Engineer: The target is N-acetylglutamate synthase from Actinomycetes, possibly a single domain of it: MINYDGRRFRNPADDDGVIARYHQRGDLVWAYFAGGPVRRGAATGVCERDGVLRLAYTMVLADGAVIAGHTRTTPEHTEHGVLRLREEWERYGSDSATGVSYLEEVR

The starting binder is a nanobody: EVQLVESGGGLVKPGGSLRLSCAASGFTLSLFYTAWFRQAPGKEREFVSAITFRGKLKYVDSVKGRFTISRDNAKNSLYLQMNSLRAEDTAVYYCAAARLEYYRGNKADYWGQGTLVTVSS

Predicted complex (target, then binder):
Amino acid sequence: MINYDGRRFRNPADDDGVIARYHQRGDLVWAYFAGGPVRRGAATGVCERDGVLRLAYTMVLADGAVIAGHTRTTPEHTEHGVLRLREEWERYGSDSATGVSYLEEVR
Amino acid sequence: EVQLVESGGGLVKPGGSLRLSCAASGFTLSLFYTAWFRQAPGKEREFVSAITFRGKLKYVDSVKGRFTISRDNAKNSLYLQMNSLRAEDTAVYYCAAARLEYYRGNKADYWGQGTLVTVSS
């Protein structure tokens, strides 16, 4: 249903300027992200029929921390044609955490 | 070892001022989202003020115009100047640092022990 290929997203509440760029081939989805405290990030996973994404991600932060986790991303439409993503994320490791973040398409 | 140590709390009358300090050791504050939170007795911890990774200053509406956040990178310290204090500002104030503001890890990584501010007649 939803094609993520070539689309860019940011968290509108995030003043640090992290931008994610998505790619898609069939049900395969991957993304790269960077900005502010994120030196480099990447995600890989699958897109389900309803456009829900299941991704694993890694990122290296400004202080050298290496973070891994996964997301379940539910697409939501806003008026005006902007795609919004509700990300339920979990960070692995000794300081594991869960949360919800929102991304909006950058045009 | 990572530490955040708050100081500067105390008892003050309504309309008074206090300056809170937070000294960081074991990490570089300027590489983090840095913030003050507060917790009044019986209430949840609430956001007060922050400096983002890009240096933007943020405040909860109830303290805008009265509180000023600042950071001294040479001293690796965060400050909160609190003016025109009110009884509702009474709380334990916490210094916090997070590697990320909102992107896939929006959770403070380090917390201080807190410093008590009491505003009373």

Where do they meet?

Analyst: Every structure and outcome here is a prediction, not a measurement. Numbering runs sequentially along each chain, with no antibody scheme.

The target offers an acidic loop, D14 to D16, and a nonpolar patch around P37, M59, L61 and A62. In the binder's CDR1, L31 and F32 rest against target D63. In CDR2, F53 spans loop and patch, while K56 and K58 form salt bridges with target D15. In CDR3, L100 covers the patch, E101 lies near the acidic loop, and R99 and D109 pair with target D63 and R91 respectively. Each round changes the best binder so far, called the reference.

Engineer: Does L100F with E101Y strengthen or weaken the complex?

Analyst: It is predicted to weaken it. Binder F100 keeps leucine's partners and adds target V38, while Y101 lies against target D14, removing a repulsive charge but also a hydrogen bond to the D15 backbone. The pose shifts, and binder K58 loses its salt bridge. The two rings may be too bulky together.

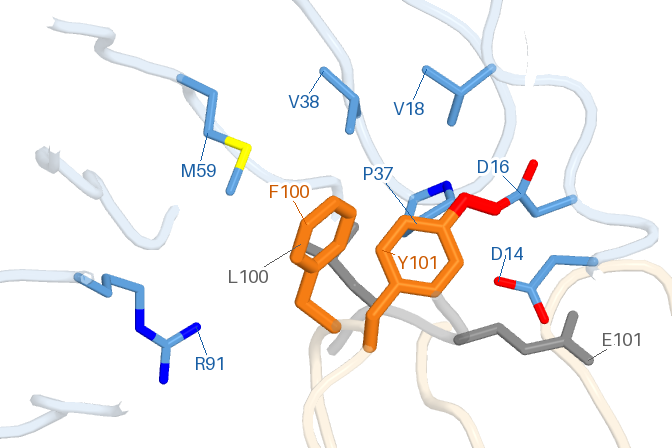
L100F and E101Y, with old side chains gray, new ones orange, and target residues including D14, P37, V38 and M59 blue. Dashes in these pictures mark polar contacts in a single prediction; the text goes by what most predictions agree on, which may be fewer bonds.

Engineer: Which direction does binding move with F32L and Y103F?

Analyst: Downward, in the prediction. Binder L32 only grazes target D63, where phenylalanine rests firmly, and position 103 loses its faint touch on target D14. Binder L100 also leaves target P37. Thinner packing may explain the drop, though neither change is isolated.

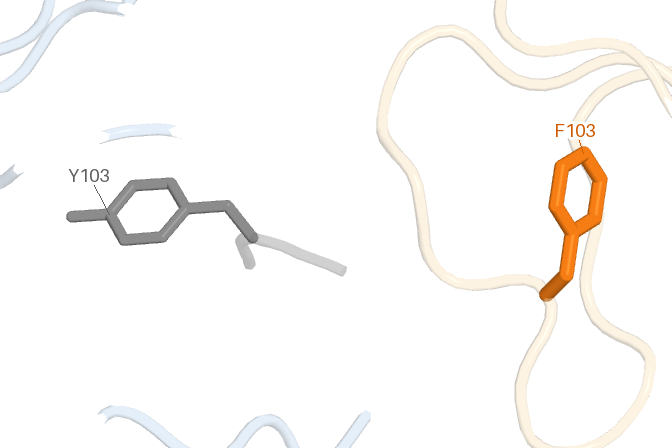
Y103F, with the old binder laid onto the new pose and no target residue close enough to draw.

Engineer: Were the binder to carry L100I and R104H, how would it fare?

Analyst: Likely on par with the reference, which stays. Binder I100 holds target M59 and L61 but lets go of P37. Binder H104 hydrogen bonds to the backbone of target V100, whereas arginine has no lasting partner. The loss and gain may cancel.

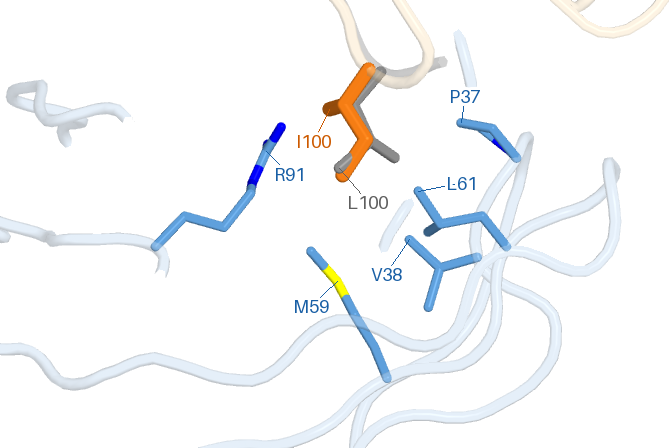
L100I beside target P37, V38, M59, L61 and R91.

Engineer: Do Y102V and Y103S make this a weaker binder?

Analyst: Not weaker, just about equivalent as modelled, so neither is kept. Binder position 102 stays unengaged, while S103 turns a glancing contact with target D14 into a hydrogen bond. Perhaps offsetting that, binder F53 loses its backbone bond to target D16 and its packing against G36 and A62.

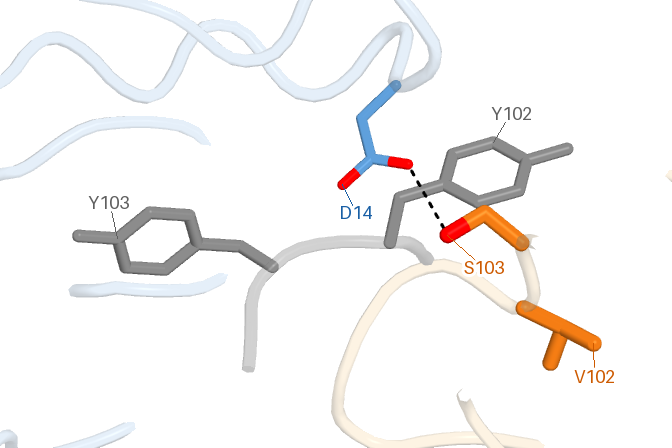
Y102V and Y103S near target D14, with the old binder laid onto the new pose.

Engineer: Do Y102K and R104M strengthen or weaken the complex?

Analyst: They strengthen it in the prediction, and both enter the reference. Unlike the tyrosine, binder K102 lies against target W89; lysine's long, positively tipped chain can suit an aromatic face. Binder position 104 has no stable partner before or after. The pose shifts, with binder Y103 now on target W89 and R91. Target D15 loses its salt bridges to binder K56 and K58 but gains a hydrogen bond from T52. The credit belongs to the pair.

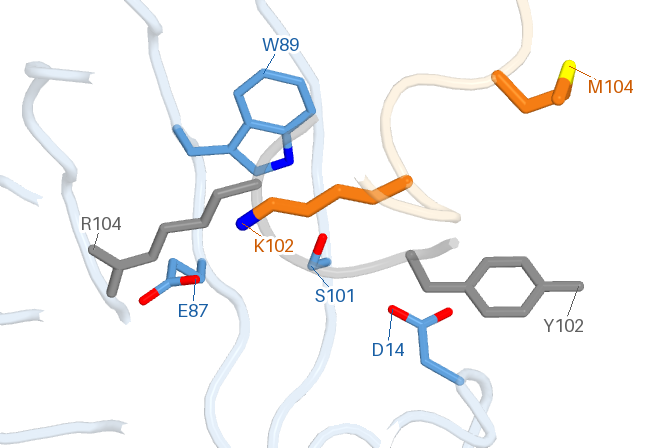
Y102K and R104M with target D14, E87, W89 and S101, the old binder laid onto the new pose.

Engineer: Which way does binding go with R54K and Y103L?

Analyst: Sharply downward, as computed. Binder R54 lies along target D15, D16 and G17, whereas lysine engages only D16, albeit with hydrogen bonds. Binder L103 keeps target W89 but misses R91, and binder T52 leaves target D15. Both replacements cover less of the target, which may outweigh the new bonds.

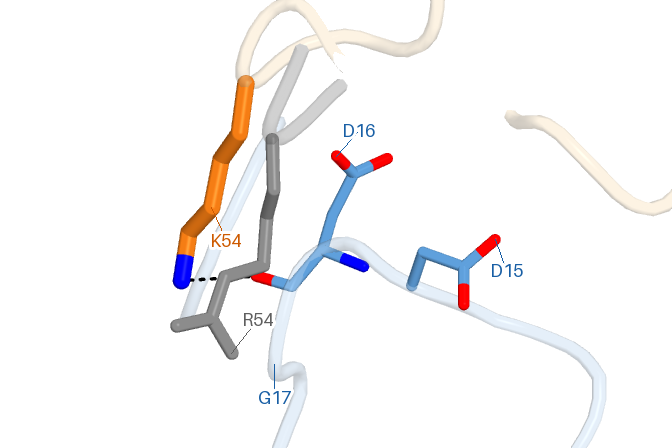
R54K beside target D15, D16 and G17.

Engineer: How would a binder carrying F53W and E101N fare?

Analyst: Likely better than the reference, and it takes over that role. Binder W53 keeps phenylalanine's contacts with target D16 and P37 and extends to G36 and A62. Binder N101 replaces a negative charge beside target D14 with an amide that hydrogen bonds to it. Binder Y33 also gains a bond to target D16. Broader packing and relief of repulsion are both plausible contributors.

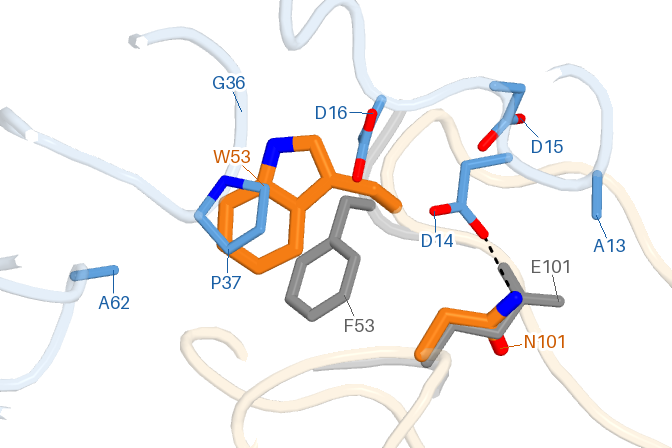
F53W and E101N with target residues including D14, D16, G36, P37 and A62.

Engineer: Does W53F with Y103F make the binder weaker?

Analyst: Yes, much weaker in the prediction. The smaller ring at binder 53 loses target D16. Without its hydroxyl, the ring at binder 103 no longer settles on target W89 and R91, and binder K102 ends up near the like charge of R91. That hydroxyl may help seat CDR3, though the reversal at 53 clouds the inference.

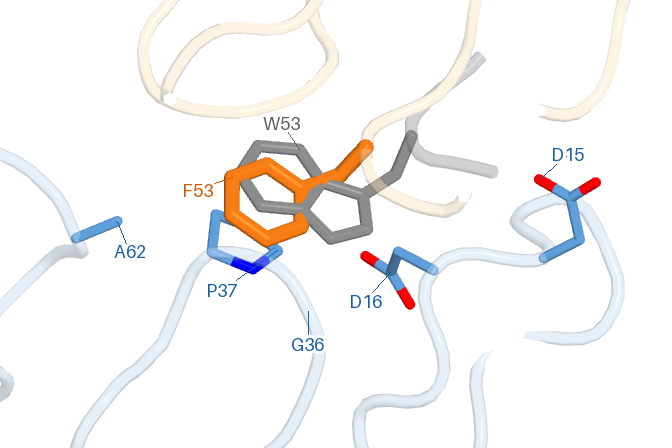
W53F beside target D15, D16, G36, P37 and A62.

Engineer: Is the complex strengthened or weakened by L31I and D109L?

Analyst: Weakened, as modelled. Binder I31 keeps leucine's contacts with target A62 and D63. Binder L109 gives up the salt bridge to target R91 and finds no substitute, while binder R99 now sits near that positive charge. The lost charge pairing seems the likelier cause.

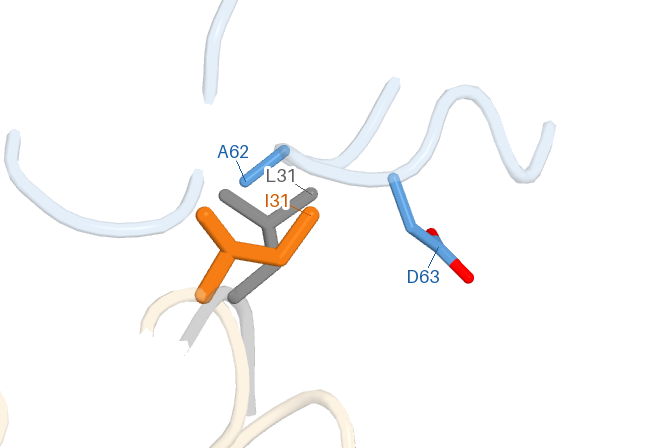
L31I beside target A62 and D63.

Engineer: Where does binding move with R54S and Y103F?

Analyst: Far downward, by prediction. Binder R54 rests on target D15 and bonds to its backbone; serine offers only a bond from its own backbone to target D16. Binder F103 again leaves target W89 and R91, and binder T52 and N101 lose their bonds to the acidic loop. Two parts of the interface appear to loosen together.

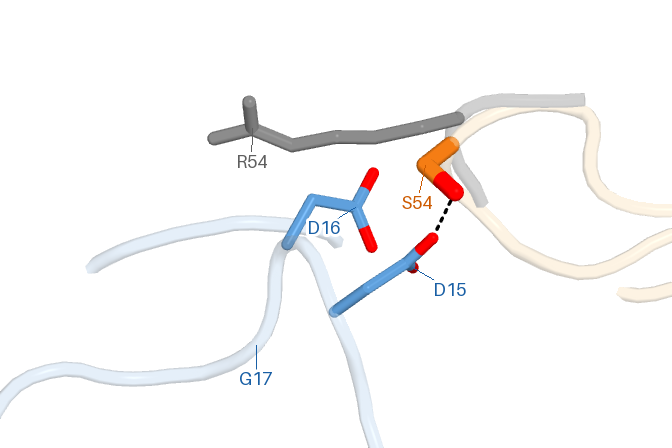
R54S beside target D15, D16 and G17.

Engineer: Were it to carry W53F and N101S, how would it compare?

Analyst: Likely worse than the reference. Binder F53 retains target D16 and P37 but loses G36 and A62. Binder S101 hydrogen bonds to both target D14 and D16, yet lacks asparagine's packing on D14. The added bond apparently cannot repay the lost surface.

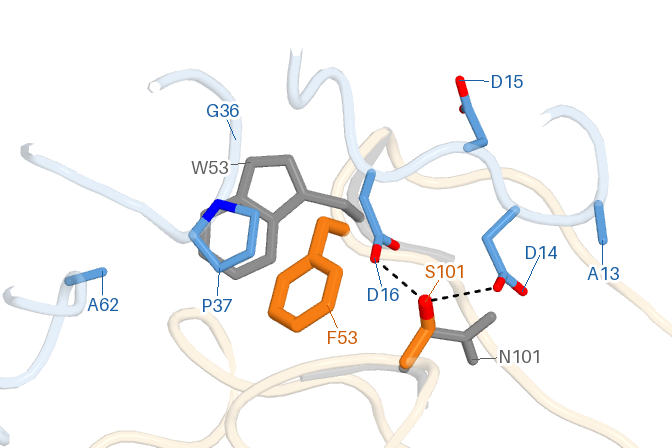
W53F and N101S with target residues including D14, D16, G36, P37 and A62.

Engineer: Is the binder weaker with L31N and Y33I?

Analyst: Yes, it is expected to be far weaker. Polar N31 abandons leucine's place on target A62 and D63. Binder I33 only brushes target D16, losing tyrosine's hydrogen bond there and its packing on P37. CDR1 seems to need its nonpolar contact, tyrosine's reach, or both.

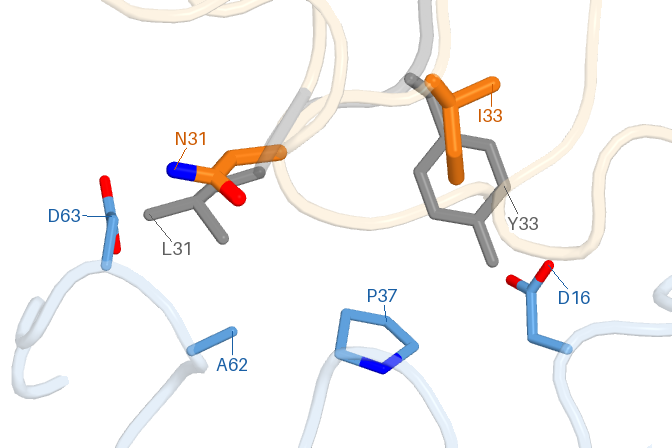
L31N and Y33I beside target D16, P37, A62 and D63.

Engineer: Do Y33N and W53R strengthen or weaken the complex?

Analyst: They are predicted to weaken it greatly. In the reference, both binder rings contact target D16 and P37. The variant cannot be placed reliably, so its contacts are unknown. Aromatic faces often suit proline, and removing both may cost more than arginine could gain near the acidic loop.

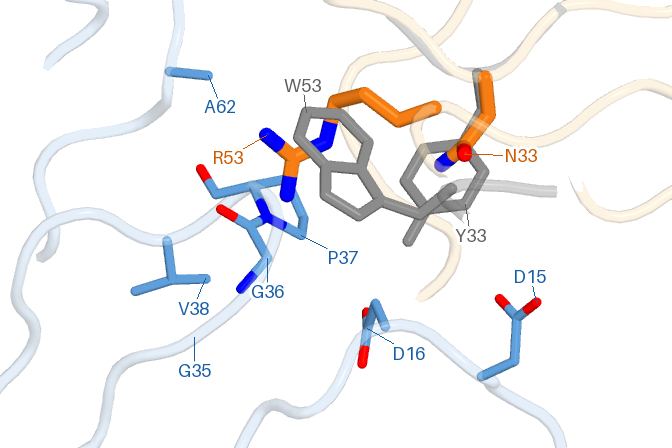
Y33N and W53R laid onto the earlier design's pose, near target D16, G36, P37 and A62.

Engineer: Which direction does binding take with L31V and F32T?

Analyst: Steeply downward, as computed. Binder L31 and F32 together cover target A62 and D63. Shorter, beta-branched side chains may fail to reach them, but no trustworthy pose emerges to confirm that.

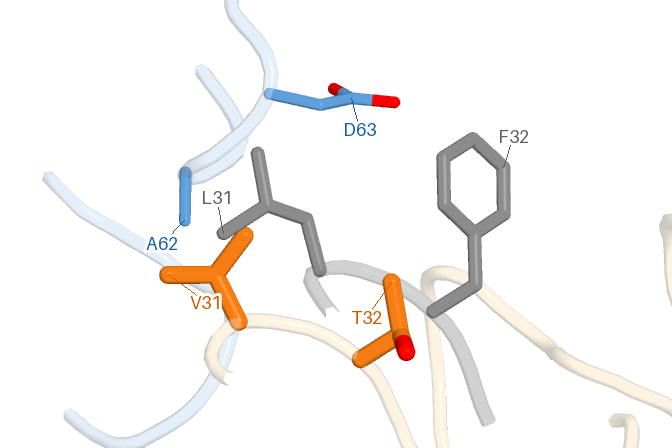
L31V and F32T with target A62 and D63.

Engineer: How would the binder fare with W53L and Y103M?

Analyst: Likely far worse than the reference. This removes the binder ring over target G36, P37 and A62, and the one against W89 and R91. The variant's placement is uncertain, so a need for flat aromatic surfaces remains an inference.

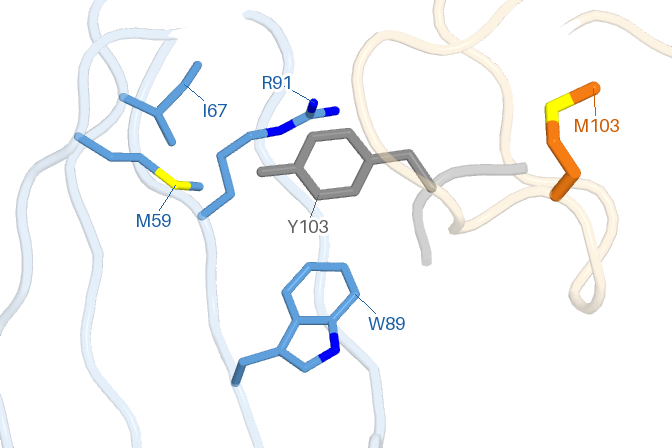
Y103M laid onto the earlier design's pose, near target M59, I67, W89 and R91.

Engineer: Do R54Y and N101G make it a weaker binder?

Analyst: Yes, a much weaker one by prediction. Binder R54 and N101 hold target D15 and D14 respectively. Tyrosine removes a charge suited to that loop, and glycine removes the bonding amide while adding flexibility. There is no dependable pose to show which matters more.

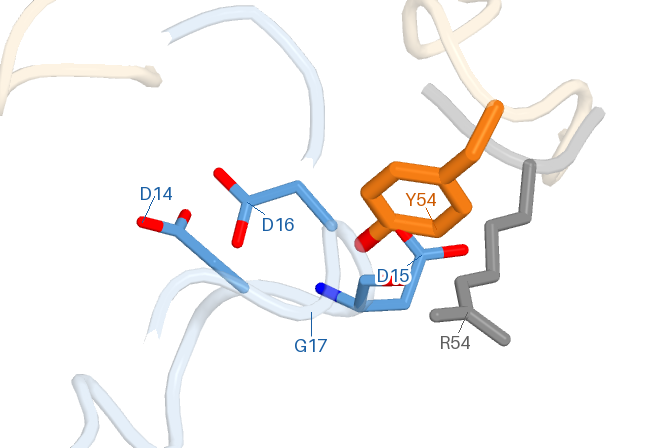
R54Y laid onto the earlier design's pose, near target D14, D15, D16 and G17.

Engineer: Does Y33H with Y103W strengthen or weaken the complex?

Analyst: It weakens it greatly, as modelled. Binder H33 keeps the bond to target D16 but loses P37. Binder W103 leaves target W89 and R91 for target V18, A20, F33 and L103. The pose shifts, and binder T52, W53 and R54 each lose a contact with the acidic loop. The larger ring may favor a position that suits CDR2 poorly.

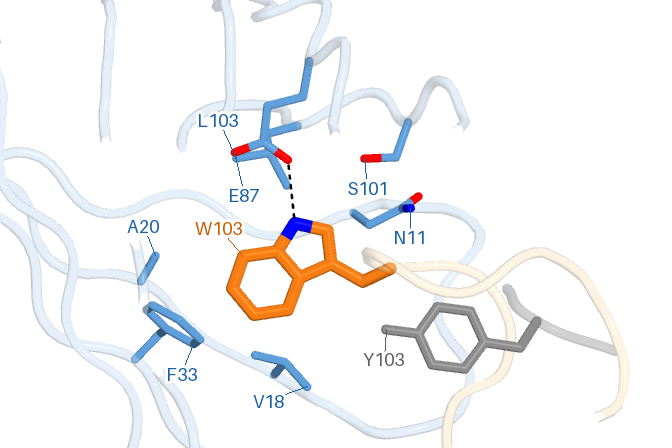
Y103W near target V18, A20, F33 and L103, with the old binder laid onto the new pose.

Engineer: Which design is best overall?

Analyst: The one carrying F53W, E101N, Y102K and R104M. It is predicted to be far better than the start, with a confidently modelled interface: EVQLVESGGGLVKPGGSLRLSCAASGFTLSLFYTAWFRQAPGKEREFVSAITWRGKLKYVDSVKGRFTISRDNAKNSLYLQMNSLRAEDTAVYYCAAARLNKYMGNKADYWGQGTLVTVSS

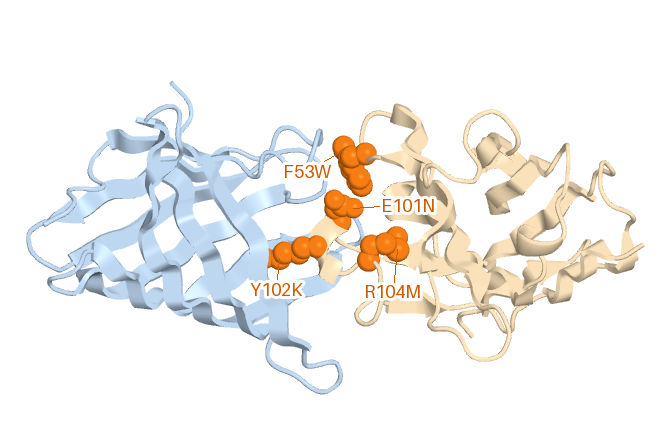
The final complex, target pale blue and binder pale orange, with side chains that differ from the start as orange spheres.

Engineer: What does this target want from a binder?

Analyst: At the target's acidic loop, the predictions favor hydrogen bond donors: binder Y33, T52, R54 and neutral N101. Over the nonpolar patch they favor a broad ring at binder 53 and leucine at 100, with L31 and F32 against target D63. Target W89 suits binder K102, Y103 and K107, while binder R99 and D109 supply opposite charges for target D63 and R91.

They disfavor an acid at binder 101, smaller CDR1 side chains, and losing W53, R54 or D109. Once binder Y103 sits on target W89 and R91, every variant replacing it fares far worse, even with another aromatic. Because the changes come in pairs, each single-position preference remains an inference.